# Supplementary Note: Redesigning a Two-Helix Minibinder Against an Alphaproteobacterial MFS Transporter

A single tryptophan stands out in the targeted site, a broad aromatic side chain on a helical surface made mostly of isoleucine, leucine and phenylalanine. The target is an MFS transporter from Alphaproteobacteria, and the sequence used may be only one domain of it. Proteins of this family move small solutes across membranes. The binder is a 65-residue minibinder: two helices joined by a short loop.

Target sequence: MPMSEFKSPEQKQSLLGLFNAIYFQIWGILITFMANSVNYTFVLFAETKGHEIALCVPILATALFTMVWGEATLKSQIANIKDASPETRKTNAHKDISGQPYRLLRLMNFGLAFALATSQLSILFS

Starting binder sequence: EEEEEKEKEKEILDKFEKIFEFFFEFFKFQVKASKDPKIALLTFILQFFKFFQFKYNIDIAKSLI

This is the structural model for those sequences.
Amino acid sequence: MPMSEFKSPEQKQSLLGLFNAIYFQIWGILITFMANSVNYTFVLFAETKGHEIALCVPILATALFTMVWGEATLKSQIANIKDASPETRKTNAHKDISGQPYRLLRLMNFGLAFALATSQLSILFS
Amino acid sequence: EEEEEKEKEKEILDKFEKIFEFFFEFFKFQVKASKDPKIALLTFILQFFKFFQFKYNIDIAKSLI
Repeated sequence: MPMSEFKSPEQKQSLLGLFNAIYFQIWGILITFMANSVNYTFVLFAETKGHEIALCVPILATALFTMVWGEATLKSQIANIKDASPETRKTNAHKDISGQPYRLLRLMNFGLAFALATSQLSILFS
Repeated sequence: EEEEEKEKEKEILDKFEKIFEFFFEFFKFQVKASKDPKIALLTFILQFFKFFQFKYNIDIAKSLI
């Protein structure tokens, strides 16, 4: 009996919640990568003398967005793991996402945001 | 119906990978164009960690499909 081909509404909603949480995190990673690339372009190649404060704004905004959005999406993943349907909890997908080291991922999110901002500010004021 | 949903999810992830690869190639060009090799190396290492973060989350998302 191919029970894996037919999912209950509760299992579908649970799986969609998990996927959407990851989907929004991936968007955050992409947006911040692009923002950091733009920030690096300005500090590496533009004439920044006399404009340091103005360039601090996008650098700090990018770091703040990375920290806030990354934290929010990691919390959303944890919530969806806890609220998963009984059928979803039996899947390998749920085991994979539940097995992530969320404390480490949260620390890496903050650490990477801080390191990128610090690097860009260091170049800016060098 | 369900197969169509899985195909849409796969298509979304594929588009993410293509977009990120495009921007990562652009980023590599920016690093290559930098005149200071120490700054270029640090810049590359930090943005490479963002790329690794991206690939990690893409792999997790694929496991949900």

The tryptophan is target W27. Around it lie target I22, Y23, I26, I29, L30 and F33, with K7 and K12 towards one end of the site and S37, Y40 and T41 towards the other. Target L112, A115, L116 and I123 form a further greasy strip. In the starting design, binder helix 1 runs along W27 and F33, while helix 2 reaches L112 and L116 and ends near target L18 and F19.

Both the structures and the outcomes below are computed, not measured; each design is judged on its predicted interface. Each trial alters the working design, the best found up to that point.

## 1. Positions 27, 43 and 60

This trial carries three mutations: F to N at position 27, T to H at position 43 and I to M at position 60. In helix 1, F27 lies against target F33. In helix 2, T43 meets target Y40, and I60 touches target I22, I97 and Q100.

The variant ranks higher than the starting design, so all three mutations are carried forward. N27 leaves F33 and hydrogen-bonds to target S37, H43 stays on Y40, and M60 keeps all of its neighbours. A plausible gain is the polar match between N27 and S37, though the trial does not separate the three changes.

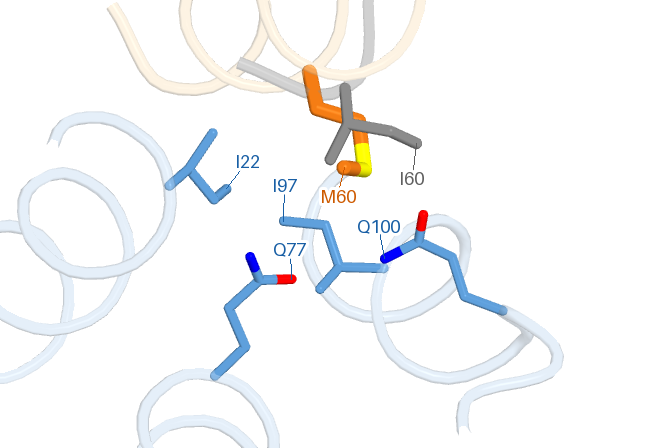
Close-up of I to M at position 60, with the old side chain in gray, the new one in orange and target residues I22, Q77, I97 and Q100 in blue. Here and below, any dashes link polar atoms that lie close in one sampled model; the discussion ignores those that don't recur across predictions.

## 2. Positions 26 and 39

The mutations here are F to H at position 26 and I to D at position 39. F26, late in helix 1, rests against target S37; I39, at the start of helix 2, sits on target I123.

Together they are expected to hurt binding, and the working design stays as it was. H26 has no lasting contact with the target. D39 still lies beside I123, where a negative charge probably suits the oily side chain poorly. Which mutation costs more is not resolved.

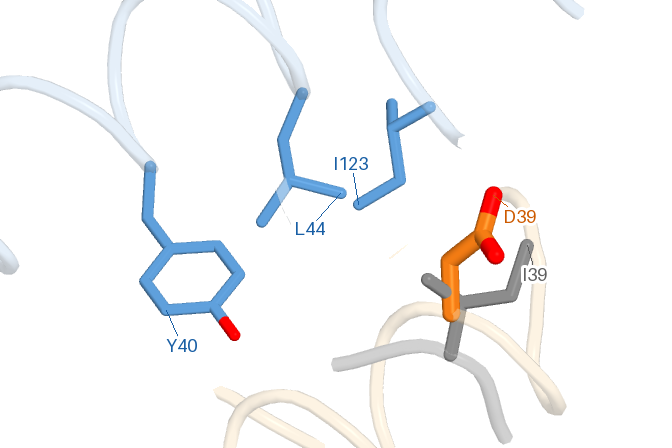
Close-up of I to D at position 39, near target residues Y40, L44 and I123.

## 3. Positions 47 and 50

Two neighbouring polar positions of helix 2 change: Q to E at position 47 and K to E at position 50. Q47 hydrogen-bonds to the backbone of target F33 and to S37, and also touches F33 and L116. K50 hydrogen-bonds to target T32 while its chain lies along T32, F33 and L116.

The pair is predicted to be severely damaging and is not kept. E47 loses its target contacts altogether; E50 touches F33 and L112 but no longer bonds to T32. The likely reason is that two acids give up those hydrogen bonds and bring negative charge to a largely nonpolar area.

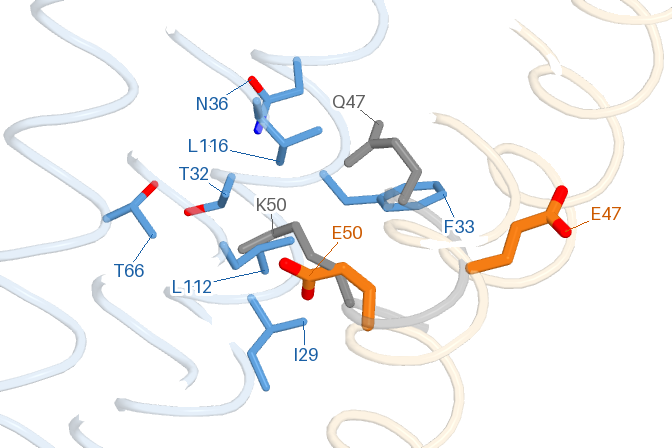
Close-up of Q to E at position 47 and K to E at position 50, with target residues I29, T32, F33, N36, T66, L112 and L116.

## 4. Positions 9 and 47

Q to E at position 47 appears again, now beside E to I at position 9. E9, near the start of helix 1, lies against target F19, and Q47 has the F33 and S37 hydrogen bonds just described.

By the model, this variant is less likely to bind than the working design, which stands. I9 remains on F19, but E47 keeps only its contact with F33 and loses both hydrogen bonds. That loss probably weighs on the result, although I9 could also contribute.

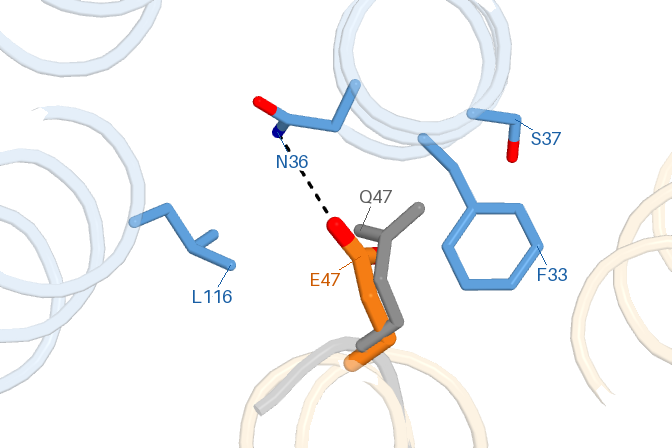
Close-up of Q to E at position 47, beside target residues F33, N36, S37 and L116.

## 5. Positions 46 and 50

Both mutations shorten side chains in helix 2: L to V at position 46 and K to V at position 50. L46 fits against target A115 and L116. K50 hydrogen-bonds to target T32 and covers F33 and L116.

The variant ranks lower and is set aside. V46 shifts to L112 and L116, while V50 reaches only F33. Valine cannot make the hydrogen bond that lysine makes to T32, which may explain part of the drop; the share due to position 46 is unknown.

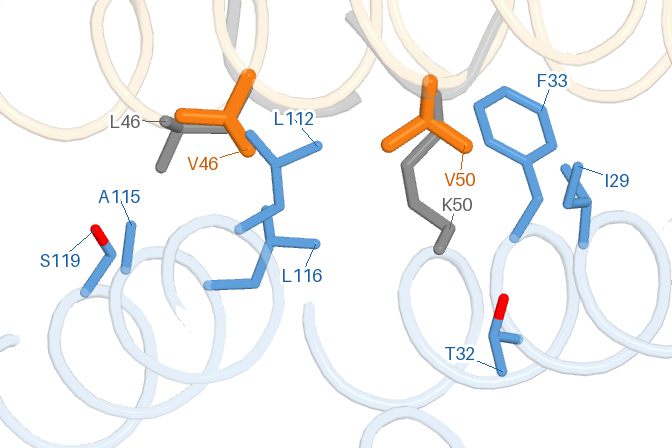
Close-up of L to V at position 46 and K to V at position 50, with target residues I29, T32, F33, L112, A115, L116 and S119.

## 6. Positions 43 and 50

K to V at position 50 returns, this time with H to Y at position 43. H43 lies against target Y40, and K50 holds its place by T32, F33 and L116.

The combination is predicted to be strongly damaging, so H43 and K50 remain. Y43 still meets Y40, and V50 again touches F33 without a bond to T32. The missing hydrogen bond is one likely cost. The contacts do not show why this pair fares so badly, or how much the tyrosine adds.

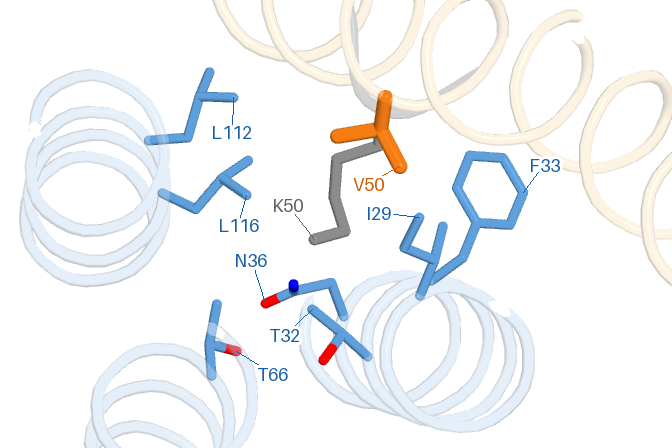
Close-up of K to V at position 50, near target residues I29, T32, F33, N36, T66, L112 and L116.

## 7. Positions 16, 20 and 49

Three phenylalanines change: F to Y at position 16, F to E at position 20 and F to H at position 49. In helix 1, F16 touches target Y23, I26, W27 and L30, and F20 touches L30 and F33. In helix 2, F49 rests on target L112.

Binding is expected to suffer heavily, and none of the mutations is retained. The model does not settle on a way for this variant to sit on the target, so no new contacts can be read. Adding polarity and a charge to oily contact positions is a reasonable suspect, but the three effects cannot be separated.

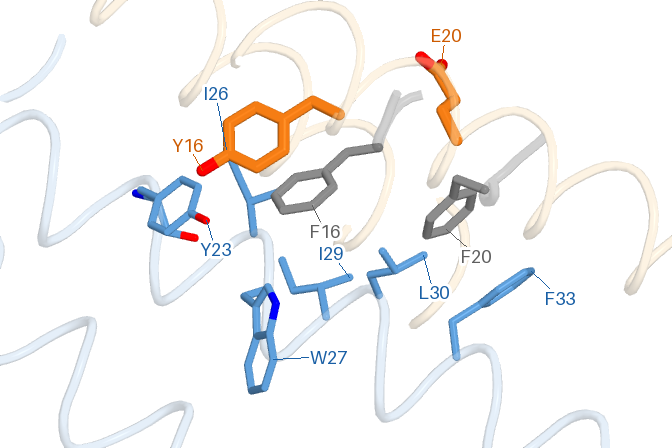
Close-up of F to Y at position 16 and F to E at position 20, laid onto the earlier design's pose, with target residues Y23, I26, W27, I29, L30 and F33.

## 8. Positions 47 and 50

This trial pairs Q to E at position 47 with K to M at position 50. The old residues are the same hydrogen-bonding pair: Q47 to target S37 and the F33 backbone, K50 to target T32.

The variant is less likely to bind, by the model, and the working design is unchanged. M50 touches target I29, T32, F33 and L112, a wider nonpolar contact than K50 has, while E47 keeps only F33. The extra greasy contact apparently does not make up for the lost hydrogen bonds.

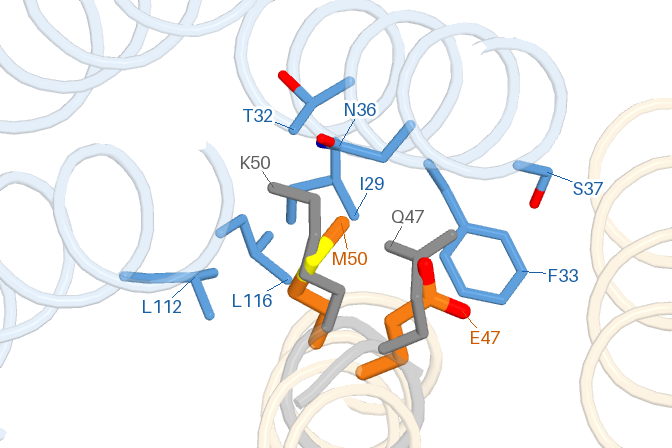
Close-up of Q to E at position 47 and K to M at position 50, with target residues I29, T32, F33, N36, S37, L112 and L116.

## 9. Positions 30, 43 and 49

The mutations are Q to R at position 30, H to L at position 43 and F to E at position 49. Q30, near the end of helix 1, hydrogen-bonds to the backbone of target S37 and to T41. H43 lies on target Y40, and F49 on L112.

This set ranks far lower and is dropped. The predicted placement is too uncertain to give new contacts. An acid in place of F49 would put charge near nonpolar L112, a probable penalty, but the blame cannot be divided among the three.

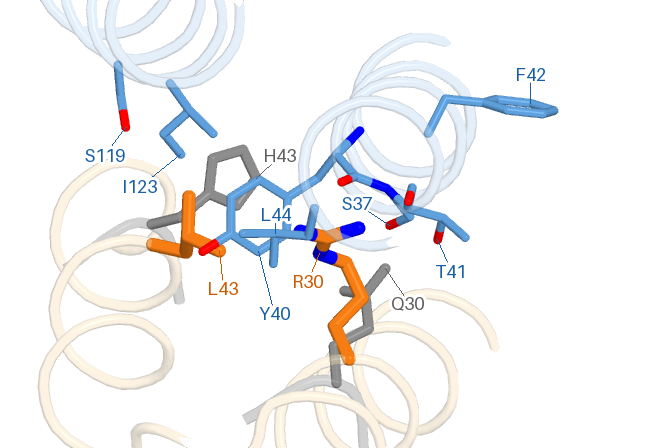
Close-up of Q to R at position 30 and H to L at position 43, laid onto the earlier design's pose, with target residues S37, Y40, T41, F42, L44, S119 and I123.

## 10. Positions 16 and 30

Two helix 1 positions change again: F to M at position 16 and Q to L at position 30. F16 spans target Y23, I26, W27 and L30; Q30 makes the hydrogen bonds to S37 and T41.

Here the prediction is advantageous, and both mutations join the working design. M16 keeps I26, W27 and L30 but leaves Y23, which binder I12 and L13 now touch. L30 gives up both hydrogen bonds and lies against target Y40. Nonpolar contact with that aromatic ring may repay the loss, though the two mutations are not tested apart.

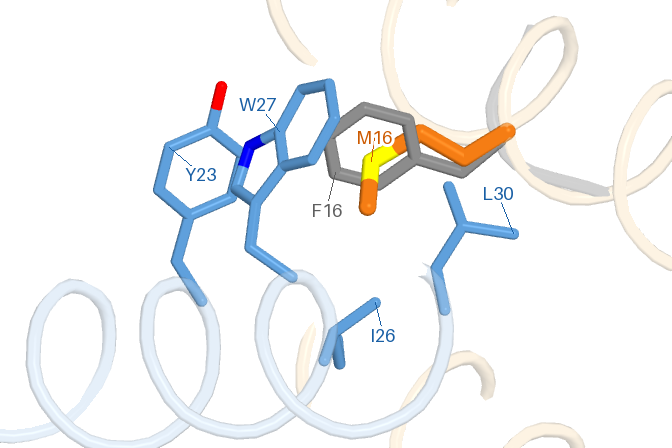
Close-up of F to M at position 16, beside target residues Y23, I26, W27 and L30.

## 11. Positions 24, 26 and 64

This trial combines F to H at position 24, F to E at position 26 and L to N at position 64. In helix 1, F24 touches target F33 and F26 touches S37. L64, at the end of helix 2, fits among target L18, F19, A93 and I97.

The set is predicted to be highly damaging, and all three original residues stay. No dependable placement emerges, so the new side chains cannot be assigned contacts. Polar N64 would probably be a poor match for the oily group around L18 and F19, but it is only one of three suspects.

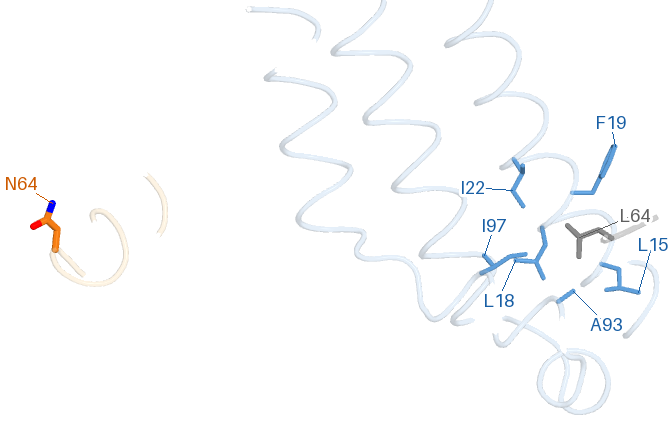
Close-up of L to N at position 64, laid onto the earlier design's pose, with target residues L15, L18, F19, I22, A93 and I97.

## 12. Positions 30 and 58

L to S at position 30 is tried with I to L at position 58. Binder L30 lies against target Y40, and I58, in the second half of helix 2, sits on target I26.

The variant ranks lower, leaving L30 and I58 in place. S30 still meets Y40, while L58 only grazes I26. Serine is smaller and more polar than leucine, so it probably offers Y40 a weaker nonpolar contact; the looser fit at position 58 may matter as well.

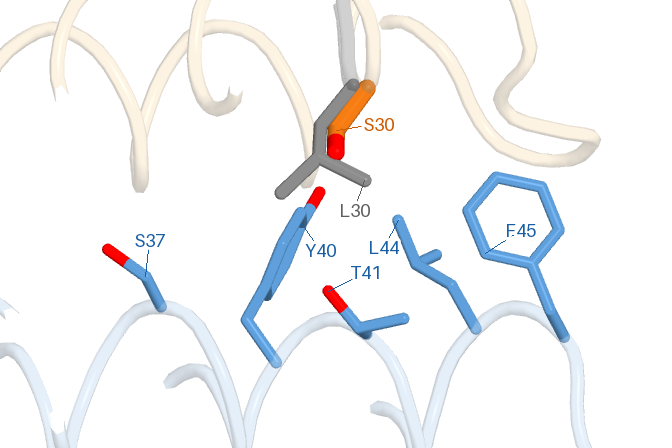
Close-up of L to S at position 30, near target residues S37, Y40, T41, L44 and F45.

## 13. Positions 2 and 20

The mutations are E to D at position 2 and F to M at position 20, both in helix 1. E2, near the binder's start, has no stable target contact in the working design. F20 touches target I29, L30 and F33.

Together they are expected to help, and both are carried forward. D2 forms a salt bridge with target K12. M20 keeps L30 and F33 but leaves I29, and binder F51 now reaches F33. Opposite charges at D2 and K12 offer one possible reason, but M20 may matter as much or more.

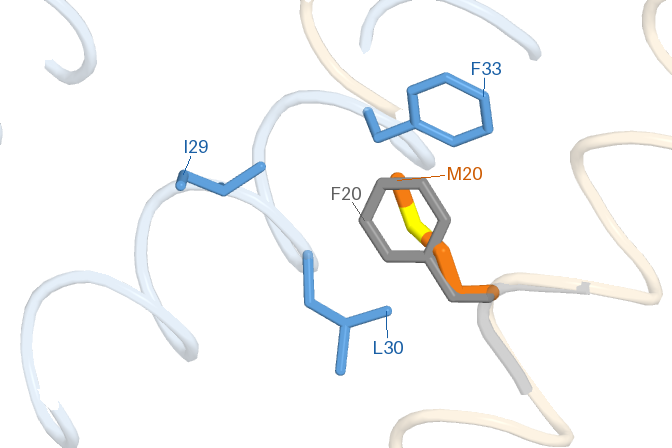
Close-up of F to M at position 20, with target residues I29, L30 and F33.

## 14. Positions 19 and 36

I to F at position 19 is paired with D to H at position 36. I19, in helix 1, rests on target L30; D36, in the loop between the helices, makes no lasting contact.

The pair is predicted to be tolerated, with essentially no change in rank, and is not adopted. F19 touches target L30 and M34, and H36 reaches I123. These added contacts bring no visible benefit, and the structure does not show why.

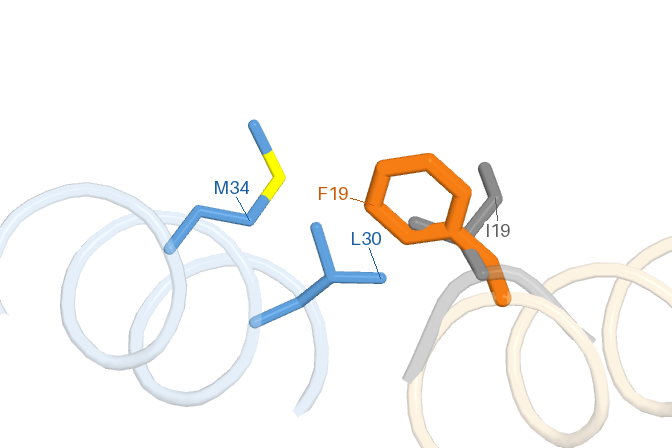
Close-up of I to F at position 19, beside target residues L30 and M34.

## 15. Positions 26 and 64

Two contact positions receive closer relatives of their residues: F to Y at position 26 and L to I at position 64. F26 lies against target S37 and T41, and L64 against L18, F19 and I97.

The model sees little difference, so the working design keeps F26 and L64. Y26 hydrogen-bonds to T41, and I64 touches the same three residues as before. Both replacements preserve the general character of the old side chains, which probably explains the neutral result.

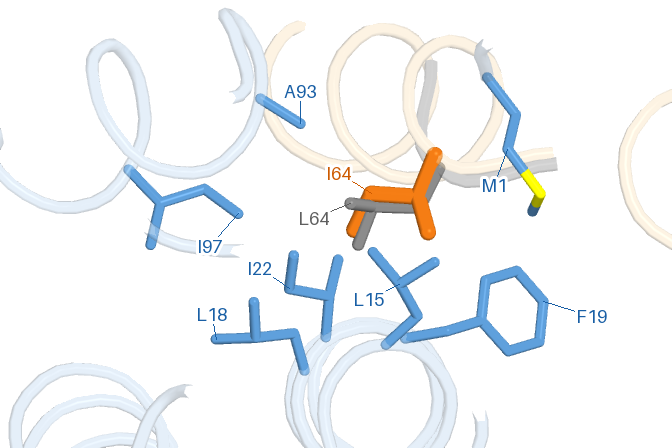
Close-up of L to I at position 64, with target residues M1, L15, L18, F19, I22, A93 and I97.

## 16. Positions 23 and 27

This trial makes F to L at position 23 and N to Q at position 27. F23 touches target F33, M34 and S37, and N27 hydrogen-bonds to S37.

Predicted binding is nearly level with the working design, and neither mutation is taken up. L23 keeps F33 and M34; Q27 keeps the bond to S37 and also touches F33. The main chemistry survives at both positions, which fits the flat outcome.

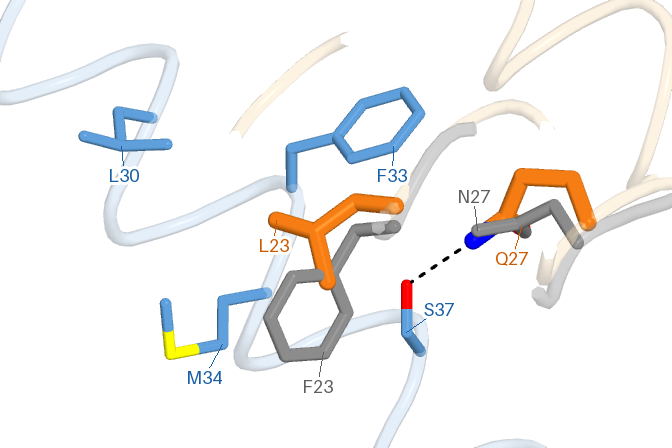
Close-up of F to L at position 23 and N to Q at position 27, near target residues L30, F33, M34 and S37.

## 17. Positions 2 and 40

D to N at position 2 removes a charge, and A to V at position 40 enlarges a small side chain early in helix 2. D2 pairs with target K12; A40 just grazes target Y40.

The result is neutral, and D2 and A40 stay. N2 loses the salt bridge, as expected without a negative charge. V40 makes fuller contact with target Y40, while binder L30 shifts from Y40 to F45. Either the salt bridge counts for little here, or V40 offsets its loss.

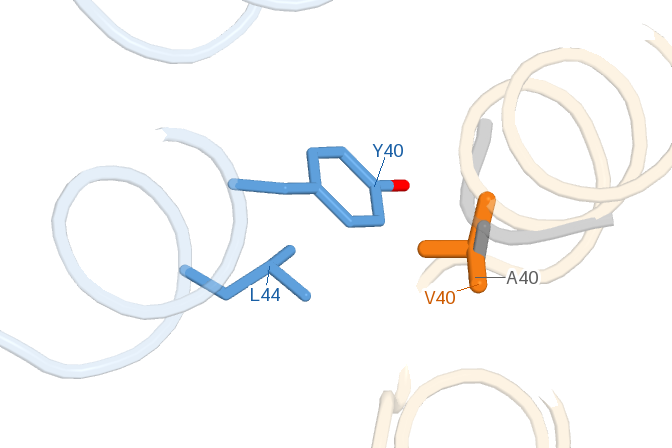
Close-up of A to V at position 40, with target residues Y40 and L44.

## 18. Positions 16 and 20

Both helix 1 methionines revert: M to F at position 16 and M to F at position 20. M16 touches target I26, W27 and L30, and M20 touches L30 and F33.

The double reversal ranks lower, so the methionines remain. F16 regains Y23 and F20 regains I29, yet binder L13 leaves Y23 and F51 leaves F33. The direct contacts of the new rings do not explain the drop; methionine's flexibility may let neighbouring side chains fit better.

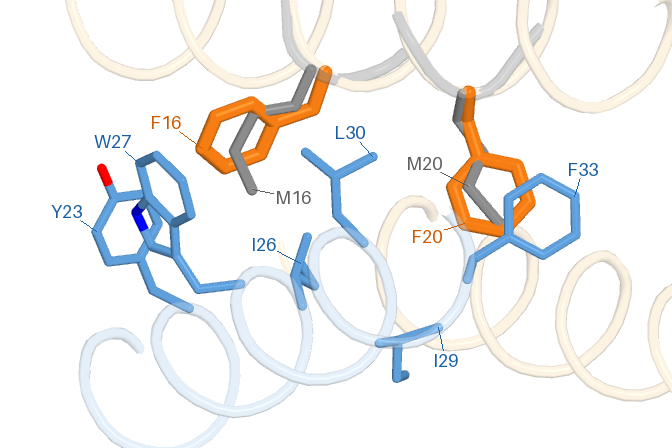
Close-up of M to F at positions 16 and 20, with target residues Y23, I26, W27, I29, L30 and F33.

## The resulting design

The best design combines the mutations of trials 1, 10 and 13: D2, M16, M20, N27, L30, H43 and M60. It ranks far above the starting design, and its predicted interface is confident. Whether it binds in reality is unknown.

Final binder sequence: EDEEEKEKEKEILDKMEKIMEFFFEFNKFLVKASKDPKIALLHFILQFFKFFQFKYNIDMAKSLI

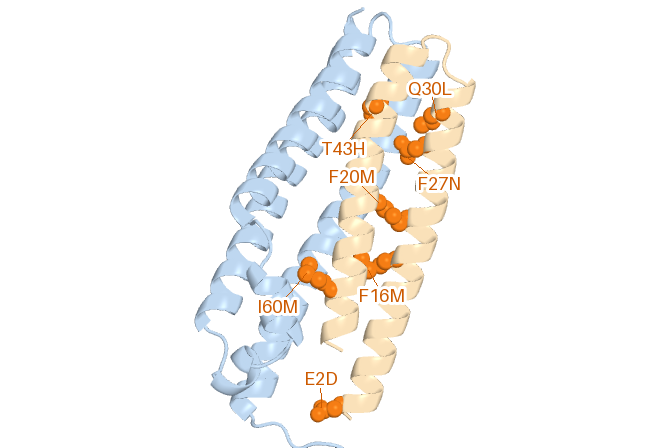
The whole final complex, with the target in pale blue, the binder in pale orange and the side chains that differ from the start as orange spheres.

## What this target wants from a binder

The predictions favor a mostly nonpolar binder face with a few well-placed polar groups. In helix 1, positions 16 and 20 serve target I26, W27, L30 and F33. Methionine at both is favored over phenylalanine at both, while the set that put tyrosine at 16 and glutamate at 20 fares very badly. Position 23 accepts phenylalanine or leucine. Position 30, facing target Y40, appears to prefer leucine to serine.

In helix 2, Q47 and K50 look like the key polar pair, bonding to target S37, the F33 backbone and T32. Every variant with glutamate at 47, or with glutamate, valine or methionine at 50, ranks lower, though neither position is ever changed alone. Position 27 suits a side chain that can hydrogen-bond to S37, and asparagine and glutamine seem interchangeable there. Position 64 calls for leucine or isoleucine against target L18, F19 and I97.

The patterns to avoid are charge beside target I123 or L112, and polar replacements for the large nonpolar contacts, though these warnings come from combined mutations. An acid at position 2 can pair with target K12, but its value is uncertain. Nor is added contact enough by itself: several variants touch more of the target without ranking higher.